A surface that mixes acidic and aromatic side chains poses a double problem for a binder. Its carboxylates need polar partners to replace the water they lose, while the rings beside them favor close nonpolar packing. The target here, a ribosomal protein bS18 alanine N-acetyltransferase from Oscillospiraceae, presents such a surface.

Target sequence: MSVKIIIEPLAERHLAQAAQLERECFSDPWSLEGLRAELTNPNARFLAAVSGEAMAGYLGLHAVCGEGYIANLAVAPAFRRQGVARALLRAGAEIAEKEKLEFLSLEVRTSNLPARRLYESEGYVHIGARPGFYTNPREDGEIYTKRFGGSL

Starting binder, 87 residues: DDIRREAYEILIFLLRRLVKDPEDEERGIEIPEEAVSGDVELSEEEIEQVIQQFDRLLEKNAKTDSRQNRFIVRMIKRLIKKILKKQ

The predicted pose of the binder on its target:
Amino acid sequence: MSVKIIIEPLAERHLAQAAQLERECFSDPWSLEGLRAELTNPNARFLAAVSGEAMAGYLGLHAVCGEGYIANLAVAPAFRRQGVARALLRAGAEIAEKEKLEFLSLEVRTSNLPARRLYESEGYVHIGARPGFYTNPREDGEIYTKRFGGSL
Amino acid sequence: DDIRREAYEILIFLLRRLVKDPEDEERGIEIPEEAVSGDVELSEEEIEQVIQQFDRLLEKNAKTDSRQNRFIVRMIKRLIKKILKKQ
Repeated sequence: MSVKIIIEPLAERHLAQAAQLERECFSDPWSLEGLRAELTNPNARFLAAVSGEAMAGYLGLHAVCGEGYIANLAVAPAFRRQGVARALLRAGAEIAEKEKLEFLSLEVRTSNLPARRLYESEGYVHIGARPGFYTNPREDGEIYTKRFGGSL
Repeated sequence: DDIRREAYEILIFLLRRLVKDPEDEERGIEIPEEAVSGDVELSEEEIEQVIQQFDRLLEKNAKTDSRQNRFIVRMIKRLIKKILKKQ
């Protein structure tokens, strides 16, 4: 039996699992109520990756004045190394292209080399750093940006 | 075509999520209407002063620091620059 991942908009039915995934993946997780607030946020474009009833991952994206920002990308431990993060990033890029966003931008811990390699493989370019951006522990945030809409 | 007005409305929406008493007008950010409309360009120094006003507002009024709230703060600062910086 093959496992099939479906990517769909985040909705109320996903929130409990998304909140659990936040607790599994981050030392400073978003709360259930914080995630619920995004469902009514007009600039939010949150996506769930699901396999049957199980959440494999989710991605949080904000589209603001023609610019895109990825706030969250999380993959459940049981679904890692199966291309879920890449599928979520590609779905986010499709949103960016459809809405004609100038770019998608994100931050990642300097030490998170697997995520940095993933972003680079998906066309994101390192453009700088935010000193001390992360806490617990304190760490710089490396800025990665993918541009859309042809040449500059 | 009213990109600055849209950005301002998003900024107000996000600001109300960060502060303890969003209906307290004495705790707002002062942005001139002509800067929102695009009739006046603010200098980098003036934009930085608006950002400092926002930082002072947060020191007095912000809810608990969190990863989500830090993301919202970053978005607000980007919106302030978008509204006020002329291309």

All structures and binding outcomes below come from a computational model, and none has been measured by experiment.

The binder engages the target mainly through helix 4, where Arg67, Arg70, Arg74, Arg78 and Lys82 meet acidic groups and Phe71, Met75 and Leu79 supply nonpolar packing. Helix 1 adds Phe13 and Arg17. Each variant is made from, and compared with, the best design so far, called the template.

The substitution R67L is predicted to diminish binding. In the template, Arg67 forms a salt bridge with the target's Glu22, lies against Phe26, Asp28 and Trp30, and hydrogen bonds with Asp28 through the backbone of each. Leucine is shorter and uncharged, so it cannot keep the salt bridge, and the model no longer places the binder with confidence.

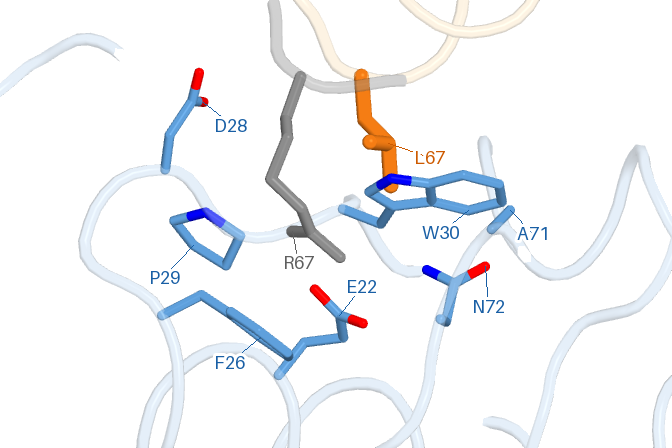
R67L laid onto the template's pose near the target's Glu22, Phe26, Asp28 and Trp30, with the old side chain gray, the new one orange and target residues blue. Here and below, any dashes link polar atoms that lie close in one sampled model; the text goes by what most predictions agree on, which may be fewer bonds.

R17K, in helix 1, scores about level with the template, which is retained. Arg17 pairs with the target's Glu38, whereas lysine only grazes Ala37 and Glu38. This salt bridge therefore seems to contribute little.

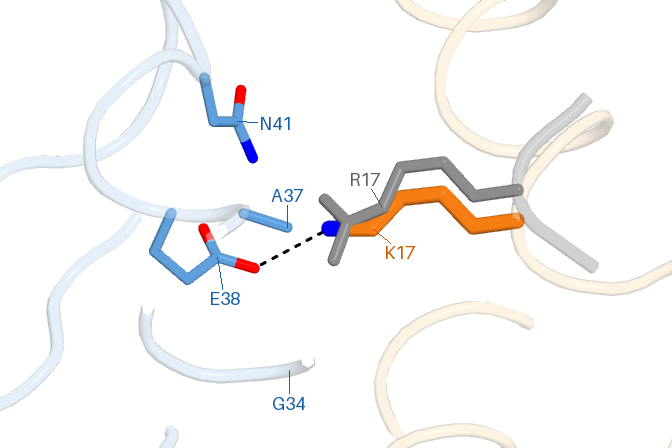
R17K beside the target's Ala37 and Glu38.

D21E likewise leaves predicted binding essentially unchanged and is not kept. Neither acid in this binder loop makes steady contact with the target.

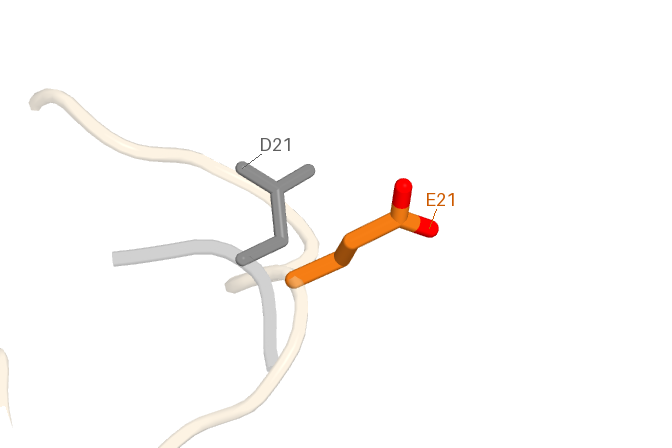
D21E, with no target residue close enough to be drawn.

The variant combining I10L, R74N and L79K scores below the template. Ile10 brushes the target's Asn43, Arg74 pairs with Glu107 and rests on Phe133, and Leu79 sits against Val64. The variant has no reliable pose. Losing a salt bridge and placing a charge beside valine are both plausible costs, but their effects cannot be separated from each other or from I10L.

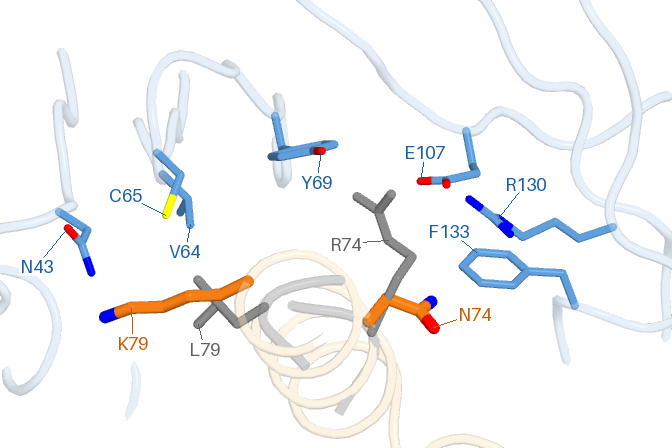
R74N and L79K among the target's Val64, Tyr69, Glu107 and Phe133.

For R67V the predicted effect is negative. Valine, short and branched, offers neither the charge that meets the target's Glu22 nor arginine's reach along Phe26 and Trp30. The binder's placement becomes uncertain.

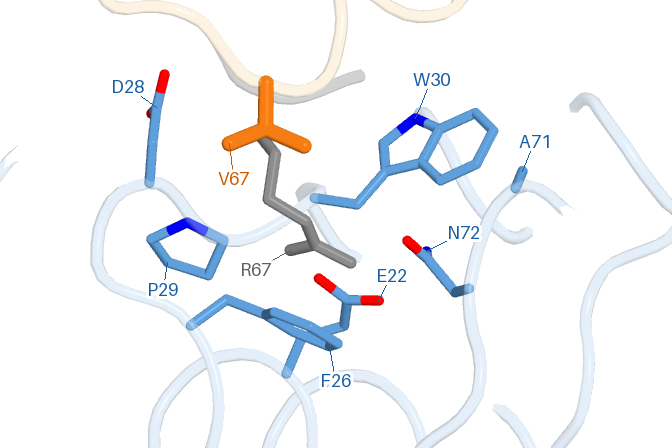
R67V near the target's Glu22, Phe26, Asp28 and Trp30.

M75W is predicted to bind worse. Met75, in helix 4, fits against Val64 and Tyr69 on the target's strands, and with tryptophan the model finds no convincing arrangement. A flexible methionine can follow the shape of a surface, while a rigid indole may be too bulky here.

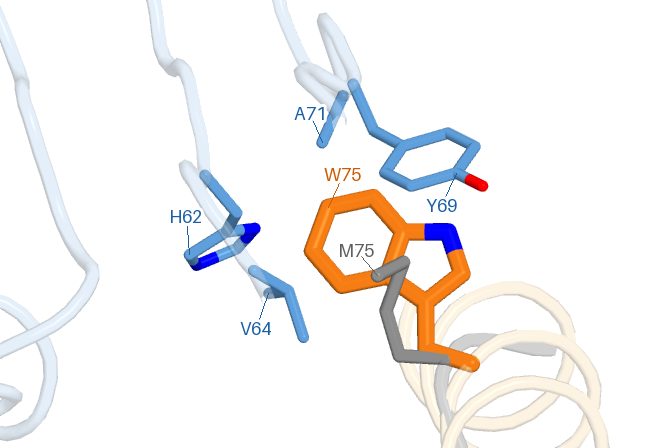
M75W near the target's His62, Val64 and Tyr69.

I3K is predicted to boost binding, and this variant becomes the template. Ile3, near the start of helix 1, only skims the target's Cys65, and Lys3 has no persistent contact at all. The contacts do not explain the gain.

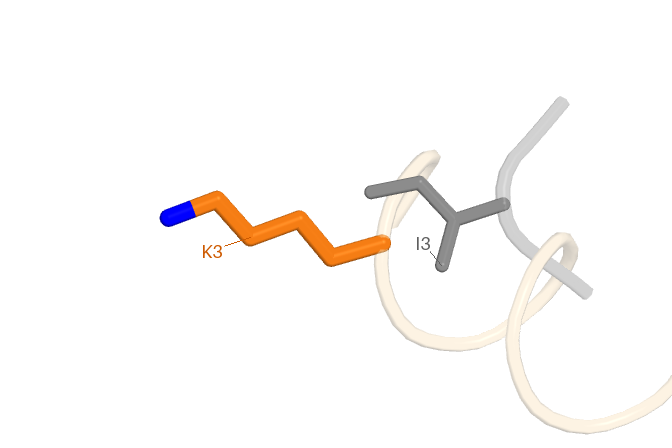
I3K, with the earlier binder laid onto the new pose and no target residue near enough to be drawn.

S66K makes no appreciable difference to the prediction and is set aside. In the loop before helix 4, serine and lysine alike make only glancing contact with the target's Asp28, so the added charge forms no salt bridge. Elsewhere, the binder's Arg17 stops resting on the target's Ala37.

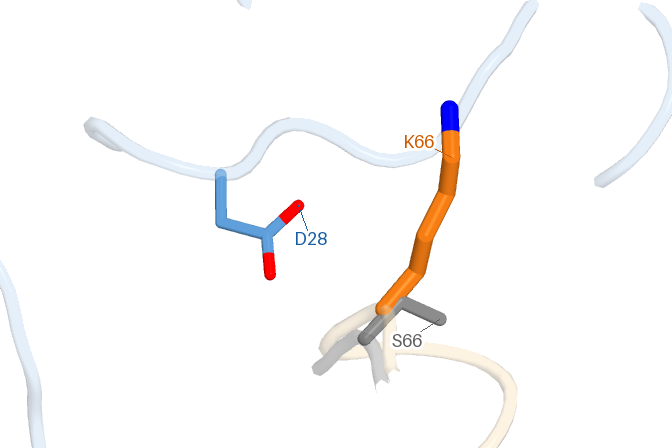
S66K next to the target's Asp28.

R67H scores below the template. Histidine can form hydrogen bonds, but it is shorter than arginine and mostly neutral, a poor substitute opposite the target's Glu22. No dependable pose emerges.

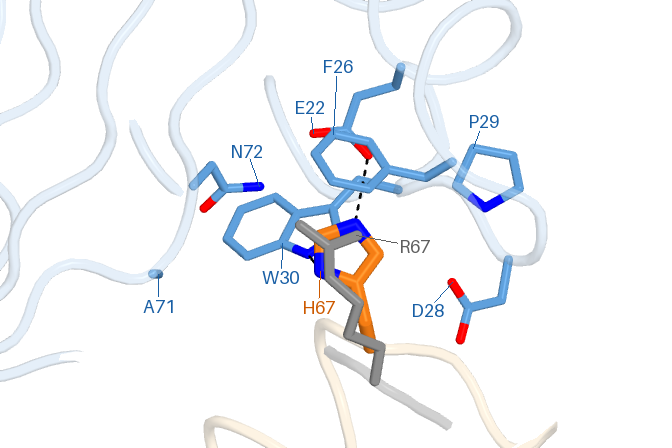
R67H near the target's Glu22, Phe26 and Asp28.

With R67E, the predicted effect is strongly negative, and the model cannot settle on a placement. The substitution puts a carboxylate where arginine meets the target's Glu22 and Asp28, probably turning attraction into repulsion.

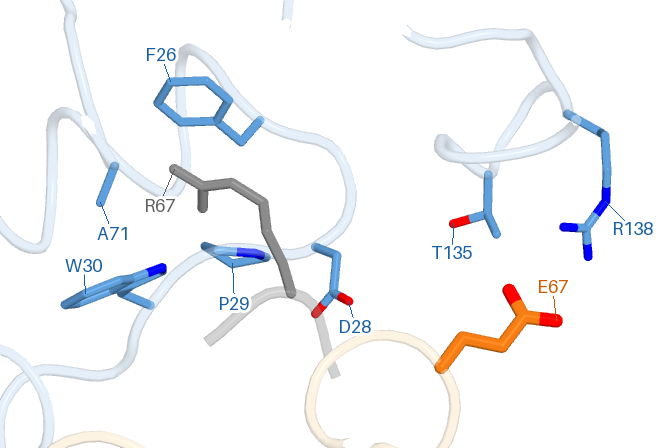
R67E laid onto the template's pose near the target's Phe26, Asp28 and Trp30.

R67M is predicted to bind far worse, also without a trustworthy pose. Methionine mimics arginine's long, flexible stem but lacks its guanidinium group. Taken together, the substitutions at this position suggest that the target's acidic site needs a positive, hydrogen-bonding tip as well as length.

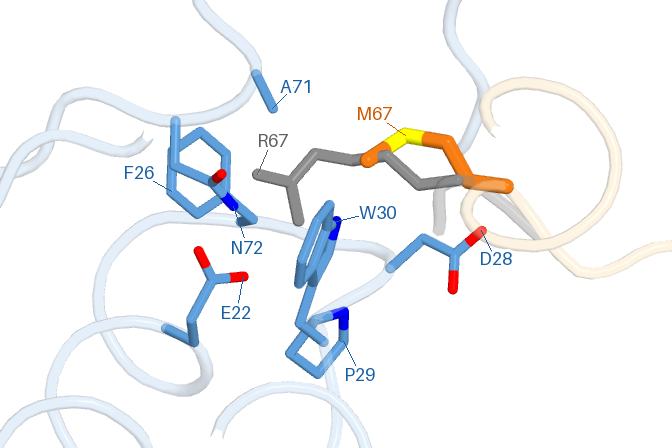
R67M laid onto the template's pose near the target's Glu22, Phe26 and Asp28.

The predicted effect of L79F is neutral, so leucine stays. Phenylalanine keeps the contact with the target's Val64 and extends to Cys65, while the binder's Arg17 loses its packing on Ala37. There appears to be room for a ring, but no net reward.

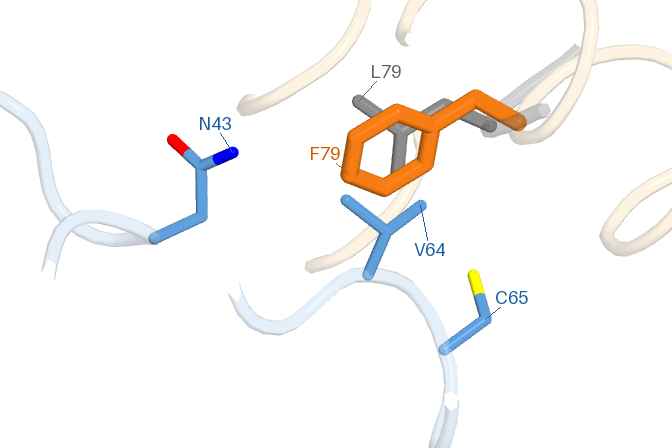
L79F beside the target's Val64 and Cys65.

L14A is predicted to diminish binding. Leu14, in helix 1, only lightly touches the target's Asn41, Asn43 and His62, yet alanine leaves the pose in doubt. Even a loosely fitting side chain may fill useful space or support its own helix.

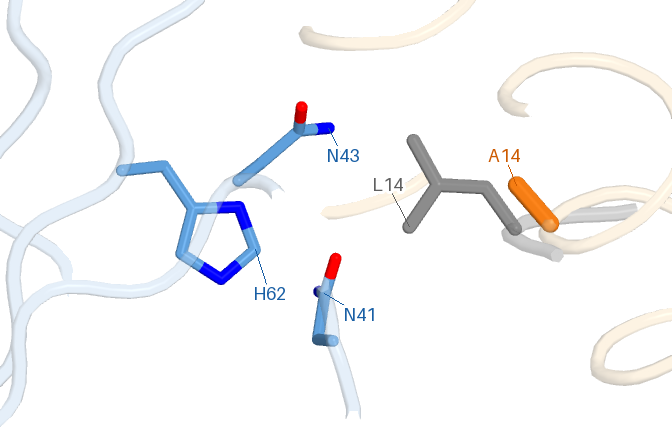
L14A near the target's Asn41, Asn43 and His62.

The combination of L14N, R17Q and P32F scores far above the template and replaces it. Where Leu14 makes slight contact, Asn14 hydrogen bonds to the target's Asn41 and Asn43, amide meeting amide. Gln17 trades arginine's salt bridge with Glu38 and packing on Ala37 for a hydrogen bond to Glu38. Position 32, in helix 2, has no steady target contact either way, although removing a proline can alter a helix. The binder's Ile83 also comes to rest on the target's Cys65. No single substitution can be credited with the gain.

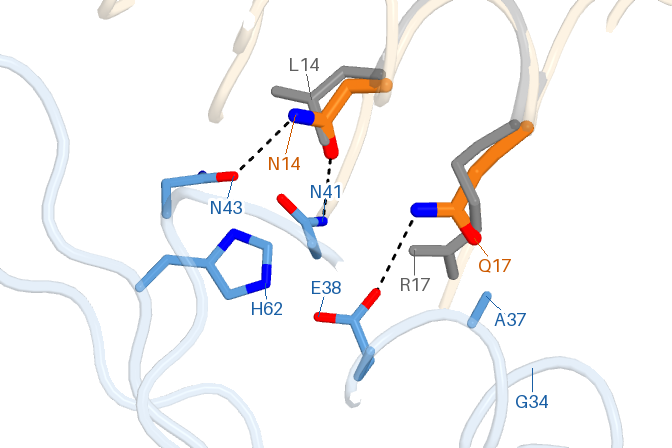
L14N and R17Q facing the target's Glu38, Asn41 and Asn43.

F13W is predicted to bind better and is carried forward. Phe13 lies on the target's Thr40, Asn41 and Pro42, while the larger indole covers Ala37, Glu38 and Asn41. The binder's Ile10 now reaches the target's Val64, but Asn14 loses its hydrogen bonds and Arg67 its contact with the target's Trp30. The new packing apparently outweighs these losses, so the Asn14 bonds seem dispensable in this setting.

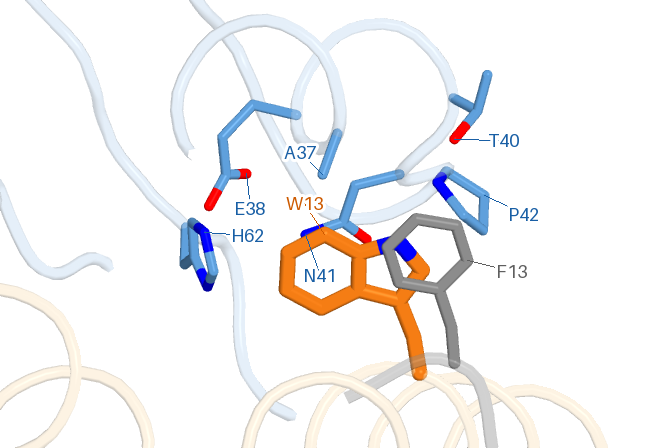
F13W against the target's Ala37, Glu38, Asn41 and Pro42.

R70Q has a negative predicted effect. Arg70, which pairs with the target's Asp28 in the starting design, hydrogen bonds to the backbone of Phe133 in the present template. The shorter, neutral glutamine scarcely reaches Phe133. The binder's Leu79 gains packing on the target's Val64, which evidently does not compensate.

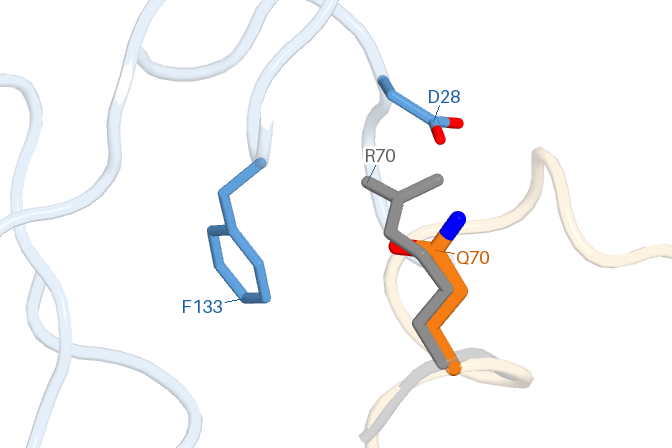
R70Q near the target's Asp28 and Phe133.

S66K, made on the present template, scores far below it. Both side chains again merely graze the target's Asp28, but contacts shift elsewhere. The binder's Ile10 leaves Val64, Trp13 moves from Glu38 toward Pro42, and Lys82 loses a salt bridge with Glu102. Meanwhile Arg67 regains the target's Trp30, and Gln68 hydrogen bonds to the backbone of Gly34. These mixed changes do not clearly explain so large a drop, but a substitution tolerated in one template can be costly in another.

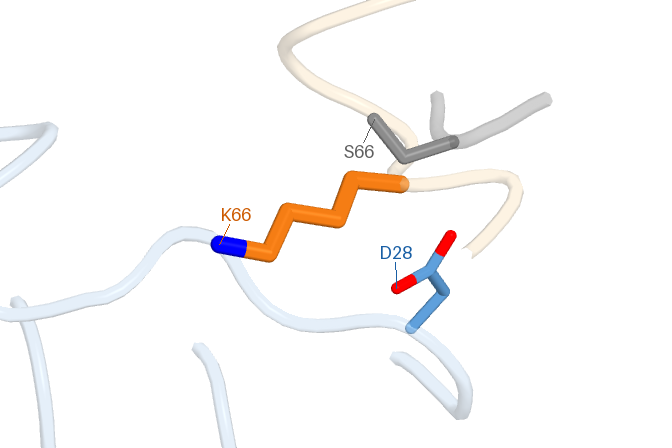
S66K next to the target's Asp28.

R74H is predicted to bind worse. Arg74 forms a salt bridge with the target's Glu107 and lies on Phe133, despite the like charge of Arg130 nearby. Histidine instead packs against Tyr69 and hydrogen bonds to Arg130. Easing that repulsion seems to be worth less than arginine's own contacts.

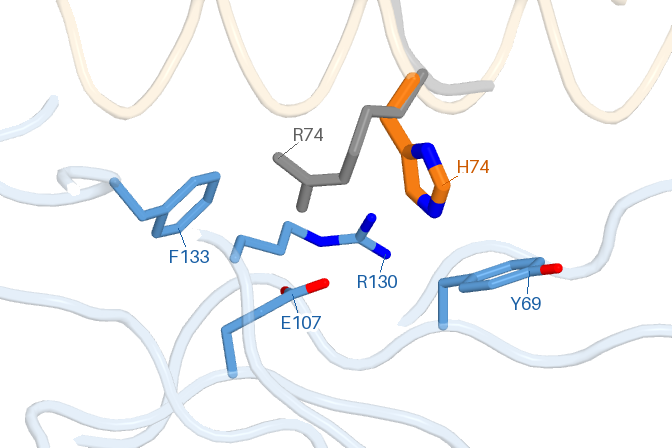
R74H among the target's Tyr69, Glu107, Arg130 and Phe133.

The best design overall carries I3K, F13W, L14N, R17Q and P32F. It is predicted to bind far better than the starting design, with a confidently modelled interface.

Final sequence: DDKRREAYEILIWNLRQLVKDPEDEERGIEIFEEAVSGDVELSEEEIEQVIQQFDRLLEKNAKTDSRQNRFIVRMIKRLIKKILKKQ

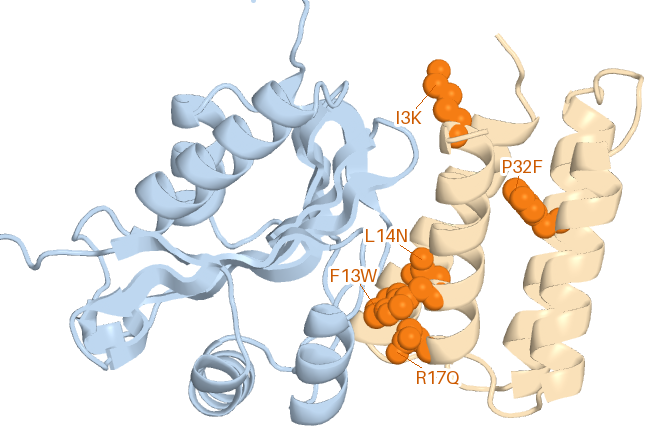
The final complex, with the target pale blue, the binder pale orange and side chains that differ from the start as orange spheres.

For this target, the predictions favor a helix that interleaves long basic side chains with nonpolar ones. Arginine at binder position 67, facing the target's Glu22, Phe26 and Asp28, has the strongest support. Arginine is also preferred at 70, for the backbone of Phe133, and at 74, for Glu107. Flexible methionine at 75 suits His62, Val64 and Tyr69. The binder's Phe71 lies among the target's aromatic rings, and Arg78 and Lys82 pair with Glu67, though these three are never varied.

On binder helix 1, the predictions favor tryptophan at 13 against the target's Ala37, Glu38 and Asn41. Neutral amides at 14 and 17 are supported only together with Phe32, and lysine at 3 helps for reasons the contacts do not reveal. They disfavor neutral or acidic replacements for Arg67, shorter polar residues at 70 and 74, tryptophan at 75, alanine at 14 and, in the final design, lysine at 66.